# Substitutions in an antibody Fv against a YopX domain protein

The target is a YopX protein domain-containing protein from Thalassavirus, and the sequence used here may be a single domain of it.

Target sequence: MKNFECVITSTQPDKYGNVITKEALEKFVGQSKHVYNSFDFSKPPVGMVQHTEIKGDMLIGRGTICDEFLEINDAFFVAPSFLIIKEGEENGHSVYEELEVMDYGLVLDHSDECATPIKEIK

Starting antibody Fv: VH: EVQLVQSGAEVKKPGASVKVSCKASGFTVTSYYIHWVRQRPGQGLEWIGWIYARRGRTMFDPKFQGKARITVDASISTAYLELSRLRSDDTAVYYCSRGLSNYWGQGTLVTVSS VL: AVVMTQTPLSLPVTLGQPASISCKSSQSLPVTGGGGDLNWFQQRPGQSPKRLIYLVSNRASGVPDRFSGSGSGTDFTLKISRVEAEDLGVYYCWQGQNDPVTFGQGTKLEIK

The two are predicted to dock like this:
């Protein structure tokens, strides 16, 4: 297990026009959740997001991940999994106003262009 | 109100190119992904690609790589799909969409015939 | 690319009766909350496609509660509890978790 950091997601519209509000994004702060390879919840987690903070419009995550995902495949992203509790429609797109944080996935394709690949820290 | 208004029908010969426009109103066109989707006569939907102009990014289905080009002119709030080397099986209705949501252009029929 | 396979491709129904459409993906499509999760479009005759179901089971704004989506893994279902005349058209499942975006072939819902 090695330490990583990345931008997990943001308040920018994703590929499909969905927006997470700043208020909804704050629900991710202070929660520790597992990371699952390709969101395959039927298999053991490959890491954990242990610390989260918001910087501007971005959710920053730090935690631990299996070594191979930092050494062999440097294009991996951490993406959130969540339940939509409350949503609205503003400026013609879906707006997630309240979420329940589930877990994270380790993915090669992220729907938020502001997300960054995991980078080793320490 | 969000609207996407596309250019009119086109008739082309094989080997030609076509450029379809998609004028956006009610939102900032560079701040959203604009997708292009086609529908050949009697067939289903085919995704062509998207543009996210704020970051200068595009993505295409491999079938359209090198055949399709997607651009945005932010000064007139308009996205474009350009198709080159047209063949008869490129005959279809072409749609623009904001994020594959509820906001779609009305479609543009492109007919390719000899 | 992820292949989406719909059955049936043509679904004749009687008004007031239920309808069910199957969608199978060539690889697992987990529920993440993201917009690329398993989706359904409705395309009425002569119209552009419209968002019907997102996140496997969530109805888009303005979609009647007679529509429901369900499923997990590779197997997904769209159900209409009572078909009404305005439900005529073609229904597509699609995924955007994995580029490129891929659609099922479509299921044409038509009145007997």
């Amino acid at each position: 297990m090695k330490n990583f950091e990345c931008v997990i997601t943001s308040t920018q519209p994703d590929k499909y026009g969905n927006v997470i509000t700043k208020e909804a994004l704050e629900k991710f702060v202070g929660q520790s959740k597992h990371v699952y390879n390709s969101f395959d919840f039927s298999k053991p987690p490959v890491g954990m997001v242990q610390h989260t903070e918001i910087k501007g419009d971005m959710l920053i995550g730090r935690g631990t991940i299996c070594d191979e995902f930092l050494e062999i495949n440097d294009a991996f992203f951490v993406a959130p999994s969540f339940l939509i509790i409350k949503e609205g429609e503003e400026n013609g797109h879906s707006v997630y106003e309240e979420l329940e944080v589930m877990d994270y996935g380790l993915v090669l394709d992220h729907s938020d262009e502001c997300a960054t690949p995991i980078k080793e820290i320490k | 109100e969000v609207q996407l208004v596309q250019s009119g029908a086109e008739v082309k010969k094989p080997g030609a190119s076509v450029k379809v426009s998609c004028k956006a109103s009610g939102f900032t066109v560079t701040s959203y992904y604009i997708h292009w989707v086609r529908q050949r006569p009697g067939q289903g939907l085919e995704w062509i690609g998207w543009i996210y102009a704020r970051r200068g990014r595009t993505m295409f289905d491999p079938k359209f790589q090198g055949k399709a080009r997607i651009t945005v002119d932010a000064s007139i709030s308009t996205a474009y799909l350009e198709l080159s080397r047209l063949r008869s099986d490129d005959t279809a209705v072409y749609y623009c969409s904001r994020g594959l949501s509820n906001y779609w252009g009305q479609g543009t029929l492109v007919t390719v015939s000899s | 690319a992820v292949v989406m396979t719909q059955t049936p491709l043509s679904l004749p129904v009687t008004l007031g009766q239920p309808a069910s459409i199957s969608c199978k993906s060539s690889q697992s499509l987990p529920v993440t909350g993201g917009g690329g999760d398993l989706n359904w479009f409705q395309q009425r005759p002569g119209q552009s496609p419209k968002r019907l179901i997102y996140l496997v089971s969530n109805r888009a704004s303005g979609v009647p509660d007679r529509f429901s989506g369900s499923g997990s893994g590779t197997d997904f279902t769209l159900k209409i509890s009572r078909v009404e005349a305005e439900d005529l058209g073609v229904y597509y499942c699609w995924q955007g978790q994995n580029d490129p975006v891929t659609f099922g072939q479509g299921t044409k819902l038509e009145i007997k």

The site combines loops and strands: the target's Gln12 to Asn18, Phe39, a strand around Phe82, the stretch from Glu87 to Tyr96, and an acidic loop carrying Asp109 and Glu113. Numbering runs sequentially along each chain, without an antibody numbering scheme.

All structures and effects on binding described here are computed, not measured. Each variant is compared with the reference, the best design up to that point.

## VL Gly36 to Ile

Replacing VL Gly36 with Ile is predicted to diminish binding sharply. This CDR-L1 glycine only grazes target Tyr16, and the variant has no reliable pose from which to read new contacts. The loop may need glycine's flexibility or small size. The starting design remains the reference.

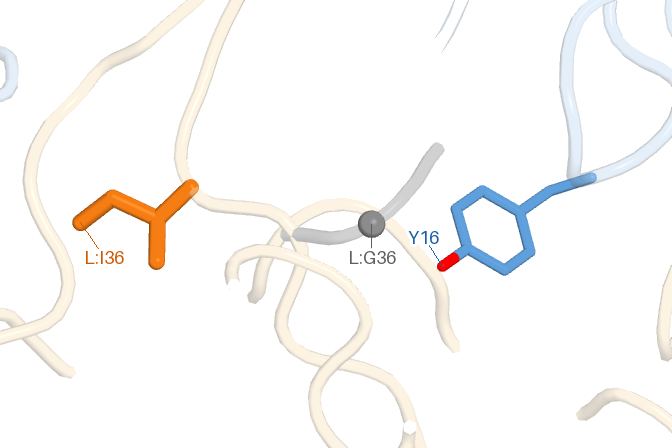
VL Gly36 to Ile overlaid on the reference pose, with the old side chain in gray, the new one in orange and target Tyr16 in blue. Each close-up shows one of several predicted models, with close polar atoms joined by dashes; the text goes by what most predictions agree on, which may be fewer bonds.

## VH Tyr32 to Asp, VH Arg54 to Lys and VL Asn58 to Arg

With VH Tyr32 to Asp, VH Arg54 to Lys and VL Asn58 to Arg, predicted affinity is much higher. In CDR-H1, Tyr32 rests against target Pro13 and His93; Asp gives up the proline but adds a hydrogen bond to the histidine. In CDR-H2, Lys54 hydrogen bonds to target Gln12, which Arg hardly reaches. In CDR-L2, Asn58 has no lasting contact, whereas the longer, positive Arg lies against target Ile84 and forms a salt bridge with Glu87.

Each substitution supplies a polar partner, though their separate contributions are unknown. All three enter the new reference.

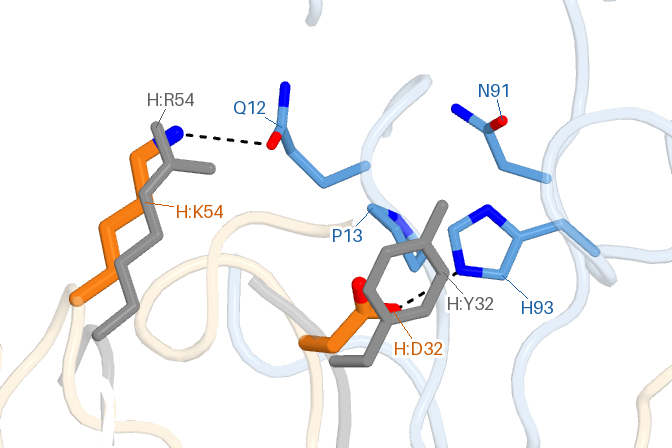
VH Tyr32 to Asp and Arg54 to Lys, with target Gln12, Pro13, Asn91 and His93.

## VH Lys54 to Tyr

Changing VH Lys54 to Tyr makes predicted affinity far lower. The hydrogen bond to target Gln12 disappears, and Tyr finds no stable replacement. A flexible amine probably reaches the glutamine more easily than a rigid ring can. Lys stays.

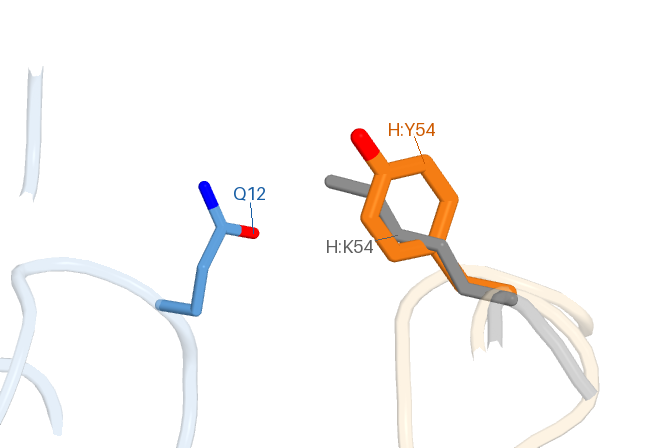
VH Lys54 to Tyr, with target Gln12.

## VH Gly99 to Ser

VH Gly99 to Ser is predicted to boost binding. This CDR-H3 glycine merely brushes target Lys15, Tyr16 and Gly17, while Ser packs against Tyr16, plausibly filling a small gap beside the ring. Elsewhere, VH Trp50 gains contact with target Glu113 and VL Leu55 loosens from target Ile84. Ser99 joins the reference.

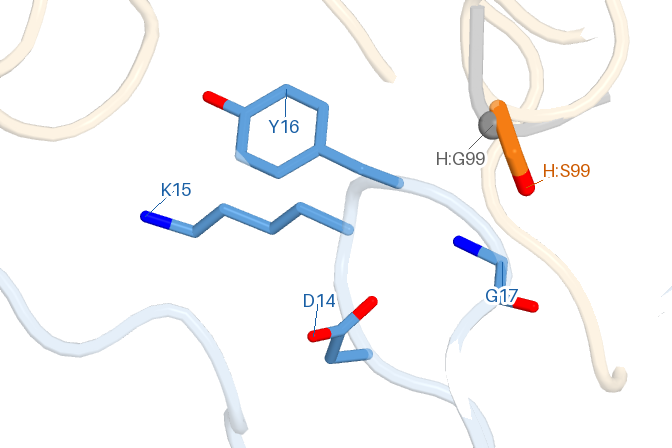
VH Gly99 to Ser, with target Asp14, Lys15, Tyr16 and Gly17.

## VH Arg98 to Thr

Predicted affinity is much lower for VH Arg98 to Thr. From CDR-H3, Arg hydrogen bonds to the backbone of target Asn91, and both lies against and hydrogen bonds to His93. The variant cannot be placed with confidence, but Thr is probably too short to span these partners. Arg is retained.

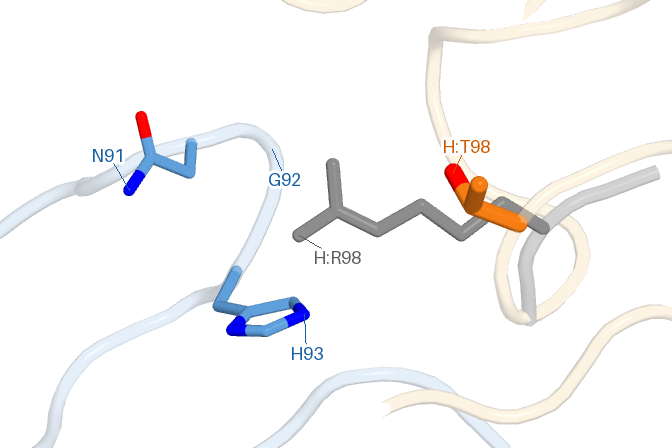
VH Arg98 to Thr, with target Asn91, Gly92 and His93.

## VH Asp32 to Thr, VH Arg98 to Ser and VL Gly36 to Phe

Combining VH Asp32 to Thr, VH Arg98 to Ser and VL Gly36 to Phe is predicted to diminish binding greatly. Both side chains that hydrogen bond to target His93 are replaced, and a bulky ring enters CDR-L1 near target Tyr16. No dependable pose emerges, so the loss cannot be traced to one substitution. None is kept.

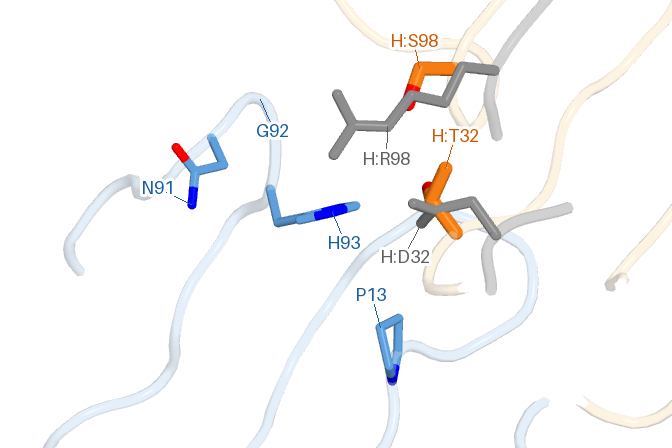
VH Arg98 to Ser and Asp32 to Thr, with target Pro13, Asn91, Gly92 and His93.

## VL Thr32 to Tyr, Gly36 to Ile and Asp37 to Lys

Three CDR-L1 substitutions, VL Thr32 to Tyr, Gly36 to Ile and Asp37 to Lys, leave predicted affinity far lower. Thr32 packs against target Phe39 and makes a backbone-to-backbone hydrogen bond with Phe82. Tyr keeps Phe39, reaches target Ala79, Val107 and Ser111, and hydrogen bonds to the backbone of Asp109 and Ser111. Lys37 adds a salt bridge to target Asp14 and a hydrogen bond to Ser111, where Asp had no steady partner. Ile36 makes no lasting contact.

The loop also shifts: VL Gly33 now pairs with the backbone of target Pro80 and Phe82, and VL Pro30 leaves Phe39. The added contacts do not explain the loss, which may reflect a strained loop. The reference stands.

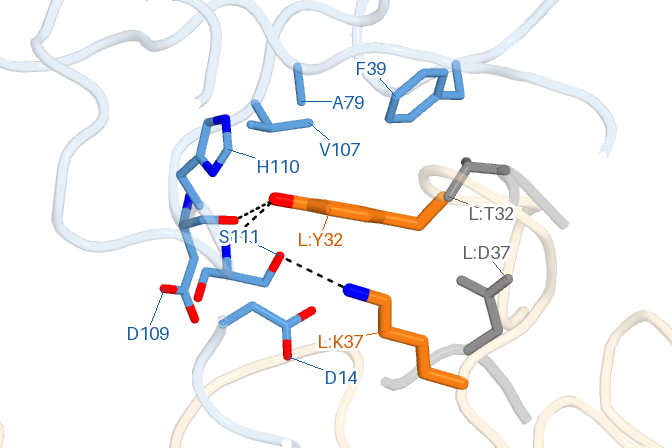
VL Thr32 to Tyr and Asp37 to Lys, with target Asp14, Phe39, Ala79, Val107, Asp109, His110 and Ser111.

## VL Gly96 to Tyr

VL Gly96 to Tyr is predicted to diminish binding substantially. The backbone of this CDR-L3 glycine hydrogen bonds to target Tyr16. The new ring trades that bond for packing on Tyr16 and a hydrogen bond to target Asn18. Meanwhile, VL Thr32 loses target Phe39 and Phe82, with VL Gly33 taking over the Phe82 bond. The extra bulk seems to disturb neighboring CDR-L1, and Gly96 stays.

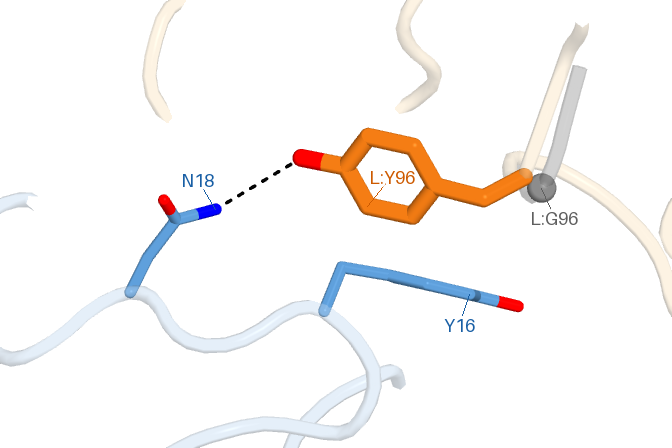
VL Gly96 to Tyr, with target Tyr16 and Asn18.

## VL Gly36 to Asp

With VL Gly36 changed to Asp, predicted affinity is much lower. Glycine's light touch on target Tyr16 gives way to an uncertain pose. A small charged residue fares poorly just as hydrophobic Ile did, suggesting a constraint on loop shape or space. The substitution is dropped.

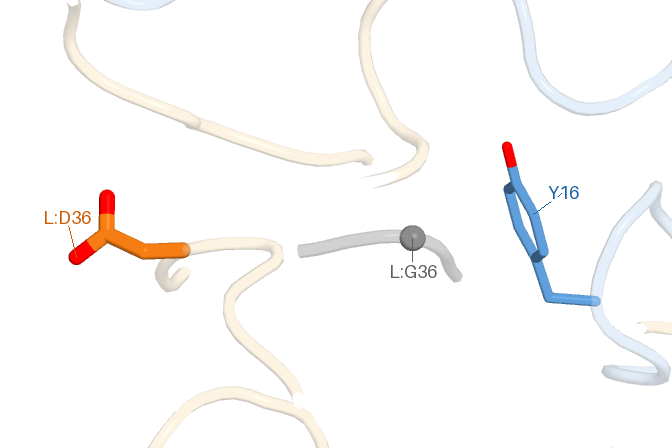
VL Gly36 to Asp overlaid on the reference pose, with target Tyr16.

## VL Asn98 to Gly

Swapping VL Asn98 for Gly is predicted to diminish binding steeply. Either residue only skims target Asp109, so the explanation may lie nearby. VL Asp99 loses its packing and backbone hydrogen bond with Asp109, and VL Thr32 loses its bond to target Phe82, although VH Arg55 gains one to the backbone of target Glu113. Asn98 may hold CDR-L3 in shape, and it is retained.

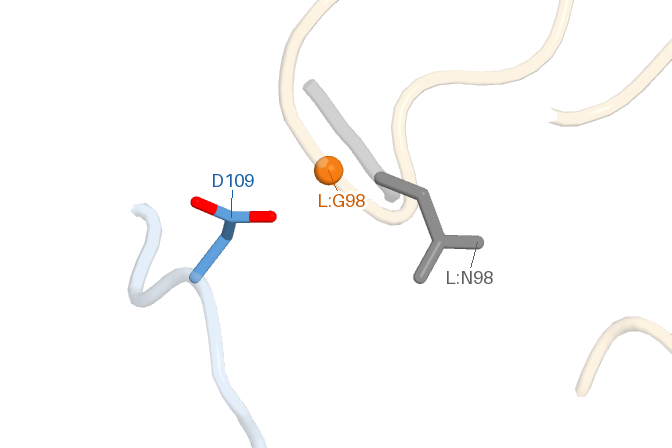
VL Asn98 to Gly, with target Asp109.

## VL Thr32 to Ala, Gly36 to Ser and Leu55 to Val

Predicted affinity is far lower with VL Thr32 to Ala, Gly36 to Ser and Leu55 to Val. In the reference, Thr32 engages target Phe39 and Phe82, Gly36 sits near Tyr16, and Leu55 in CDR-L2 grazes Ile84 and Tyr96. The variant has no trustworthy pose. Lost packing and an altered CDR-L1 are possible causes, but cannot be separated. The reference is unchanged.

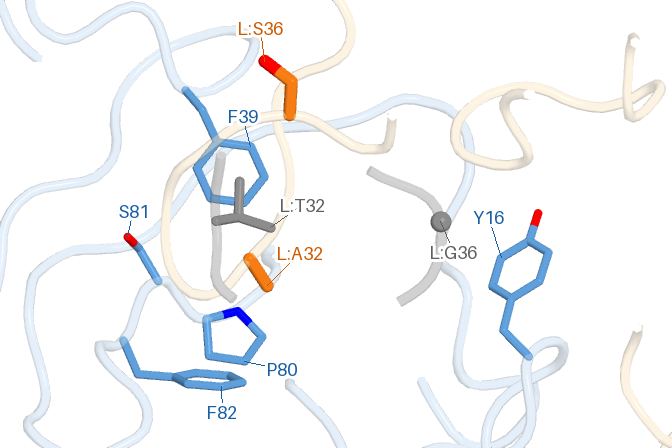
VL Thr32 to Ala and Gly36 to Ser, with target Tyr16, Phe39, Pro80, Ser81 and Phe82.

## VH Gly26 to Ser, VH Arg98 to Asn and VL Gly33 to Val

Together, VH Gly26 to Ser, VH Arg98 to Asn and VL Gly33 to Val are predicted to diminish binding. Ser26 loses glycine's backbone hydrogen bond to target Asn91, and Asn98 keeps none of arginine's hold on Asn91 and His93. Val33 packs against target Phe82 and Ile84, which glycine only brushes. VH Tyr103 also gains target Asn91, and VL Ser61 hydrogen bonds to target Glu89. These gains apparently fail to offset the losses, and the set is discarded.

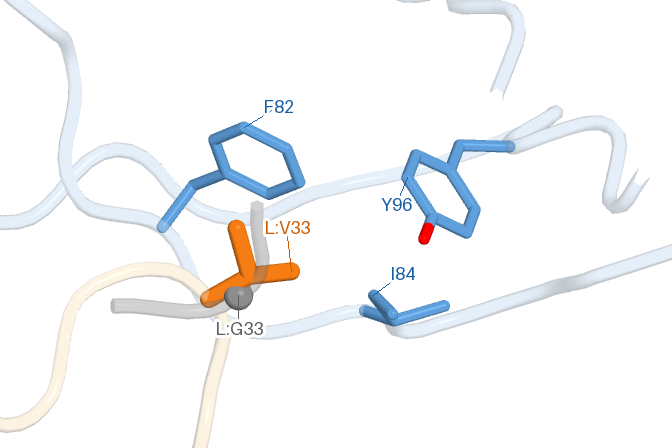
VL Gly33 to Val, with target Phe82, Ile84 and Tyr96.

## VH Arg57 to Tyr

For VH Arg57 to Tyr, predicted affinity is lower. Both side chains pack against target Glu113 from CDR-H2, but only Arg forms a salt bridge. Charge therefore seems to matter beyond simple contact, and Arg stays.

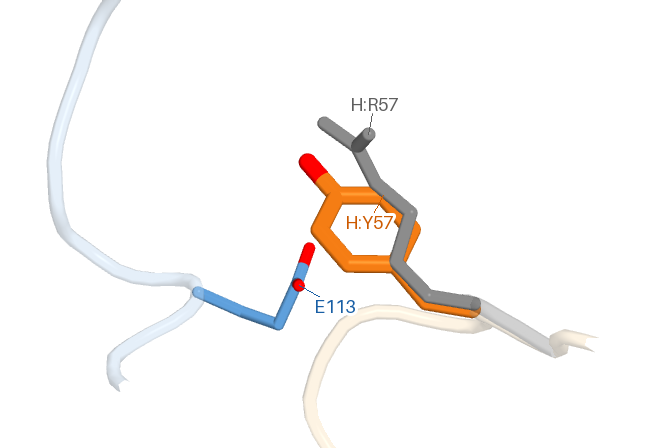
VH Arg57 to Tyr, with target Glu113.

## VL Gly36 to His

VL Gly36 to His is predicted to diminish binding markedly. The faint contact with target Tyr16 again gives way to an unreliable pose. A polar ring seems no easier for this loop to accommodate than Ile or Asp, so glycine remains.

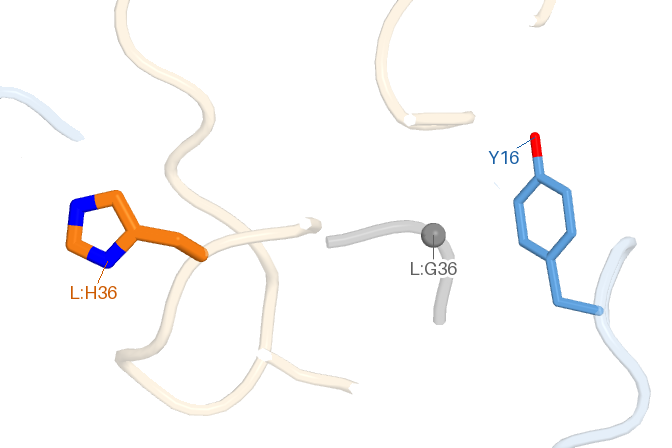
VL Gly36 to His overlaid on the reference pose, with target Tyr16.

## VL Val31 to Pro, Thr32 to Val and Gly36 to Ile

VL Val31 to Pro, Thr32 to Val and Gly36 to Ile together make predicted affinity much lower. Pro31 just reaches target Phe39 and Ser81, where Val had no steady contact, and Ile36 holds no partner. Val32 keeps Phe39 but loses the Phe82 bond, as VL Gly33 pairs with the backbone of target Pro80 and Phe82. This recalls the shift in the Tyr32 variant, which also carried Ile36, though no single cause is isolated. None is carried forward.

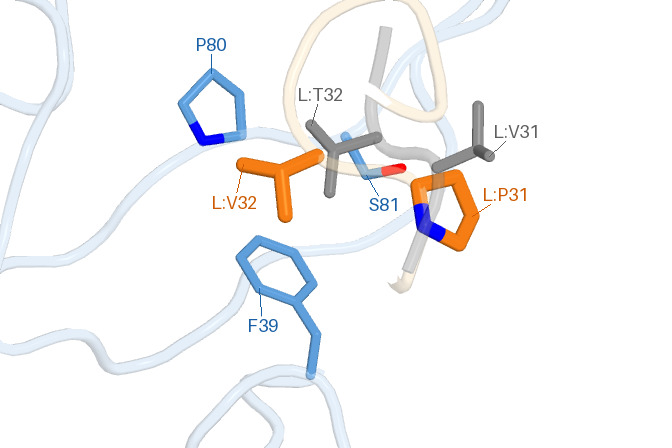
VL Thr32 to Val and Val31 to Pro, with target Phe39, Pro80 and Ser81.

## The best design

The best design carries VH Tyr32 to Asp, Arg54 to Lys and Gly99 to Ser, plus VL Asn58 to Arg. Its predicted affinity is much higher than at the start, and its interface is confidently modelled.

Final sequence: VH: EVQLVQSGAEVKKPGASVKVSCKASGFTVTSDYIHWVRQRPGQGLEWIGWIYAKRGRTMFDPKFQGKARITVDASISTAYLELSRLRSDDTAVYYCSRSLSNYWGQGTLVTVSS VL: AVVMTQTPLSLPVTLGQPASISCKSSQSLPVTGGGGDLNWFQQRPGQSPKRLIYLVSRRASGVPDRFSGSGSGTDFTLKISRVEAEDLGVYYCWQGQNDPVTFGQGTKLEIK

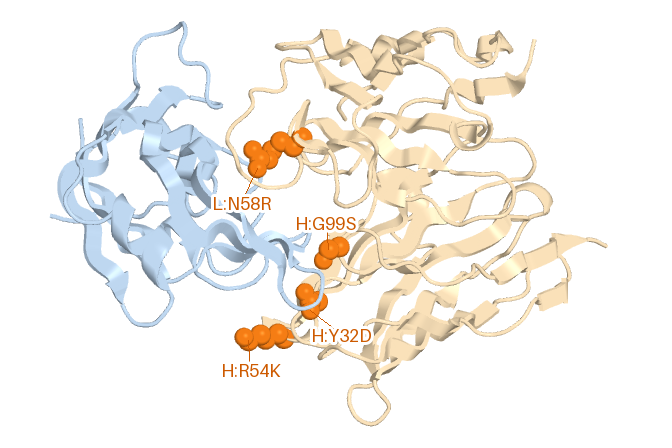
The whole final complex, with the target in pale blue, the binder in pale orange and side chains that differ from the start as orange spheres.

## What this target wants

The predictions favor close packing around target Tyr16 from VH His35, Ser99 and Leu100 and VL Trp94 and Val101, with VL Gly96 supplying a backbone hydrogen bond. Beside it, target Lys15 meets the aromatic VH Tyr33 and Trp50 and the acidic VL Asp99.

Polar target residues are best met by complementary side chains: VH Arg98 and Asp32 at His93, VH Lys54 at Gln12, VH Arg57 at Glu113 and VL Arg58 at Glu87. Single substitutions support Arg98, Lys54 and Arg57, while Asp32 and Arg58 were only introduced as part of a group.

In VL, the predictions favor preserving loop shape, with Gly36, Gly96 and Asn98 intact and Thr32 against target Phe39 and Phe82. Avoid shortening VH Arg98, trading VH Lys54 or Arg57 for Tyr, or replacing VL Gly36: every variant that does so has lower predicted affinity, even when it gains contacts elsewhere.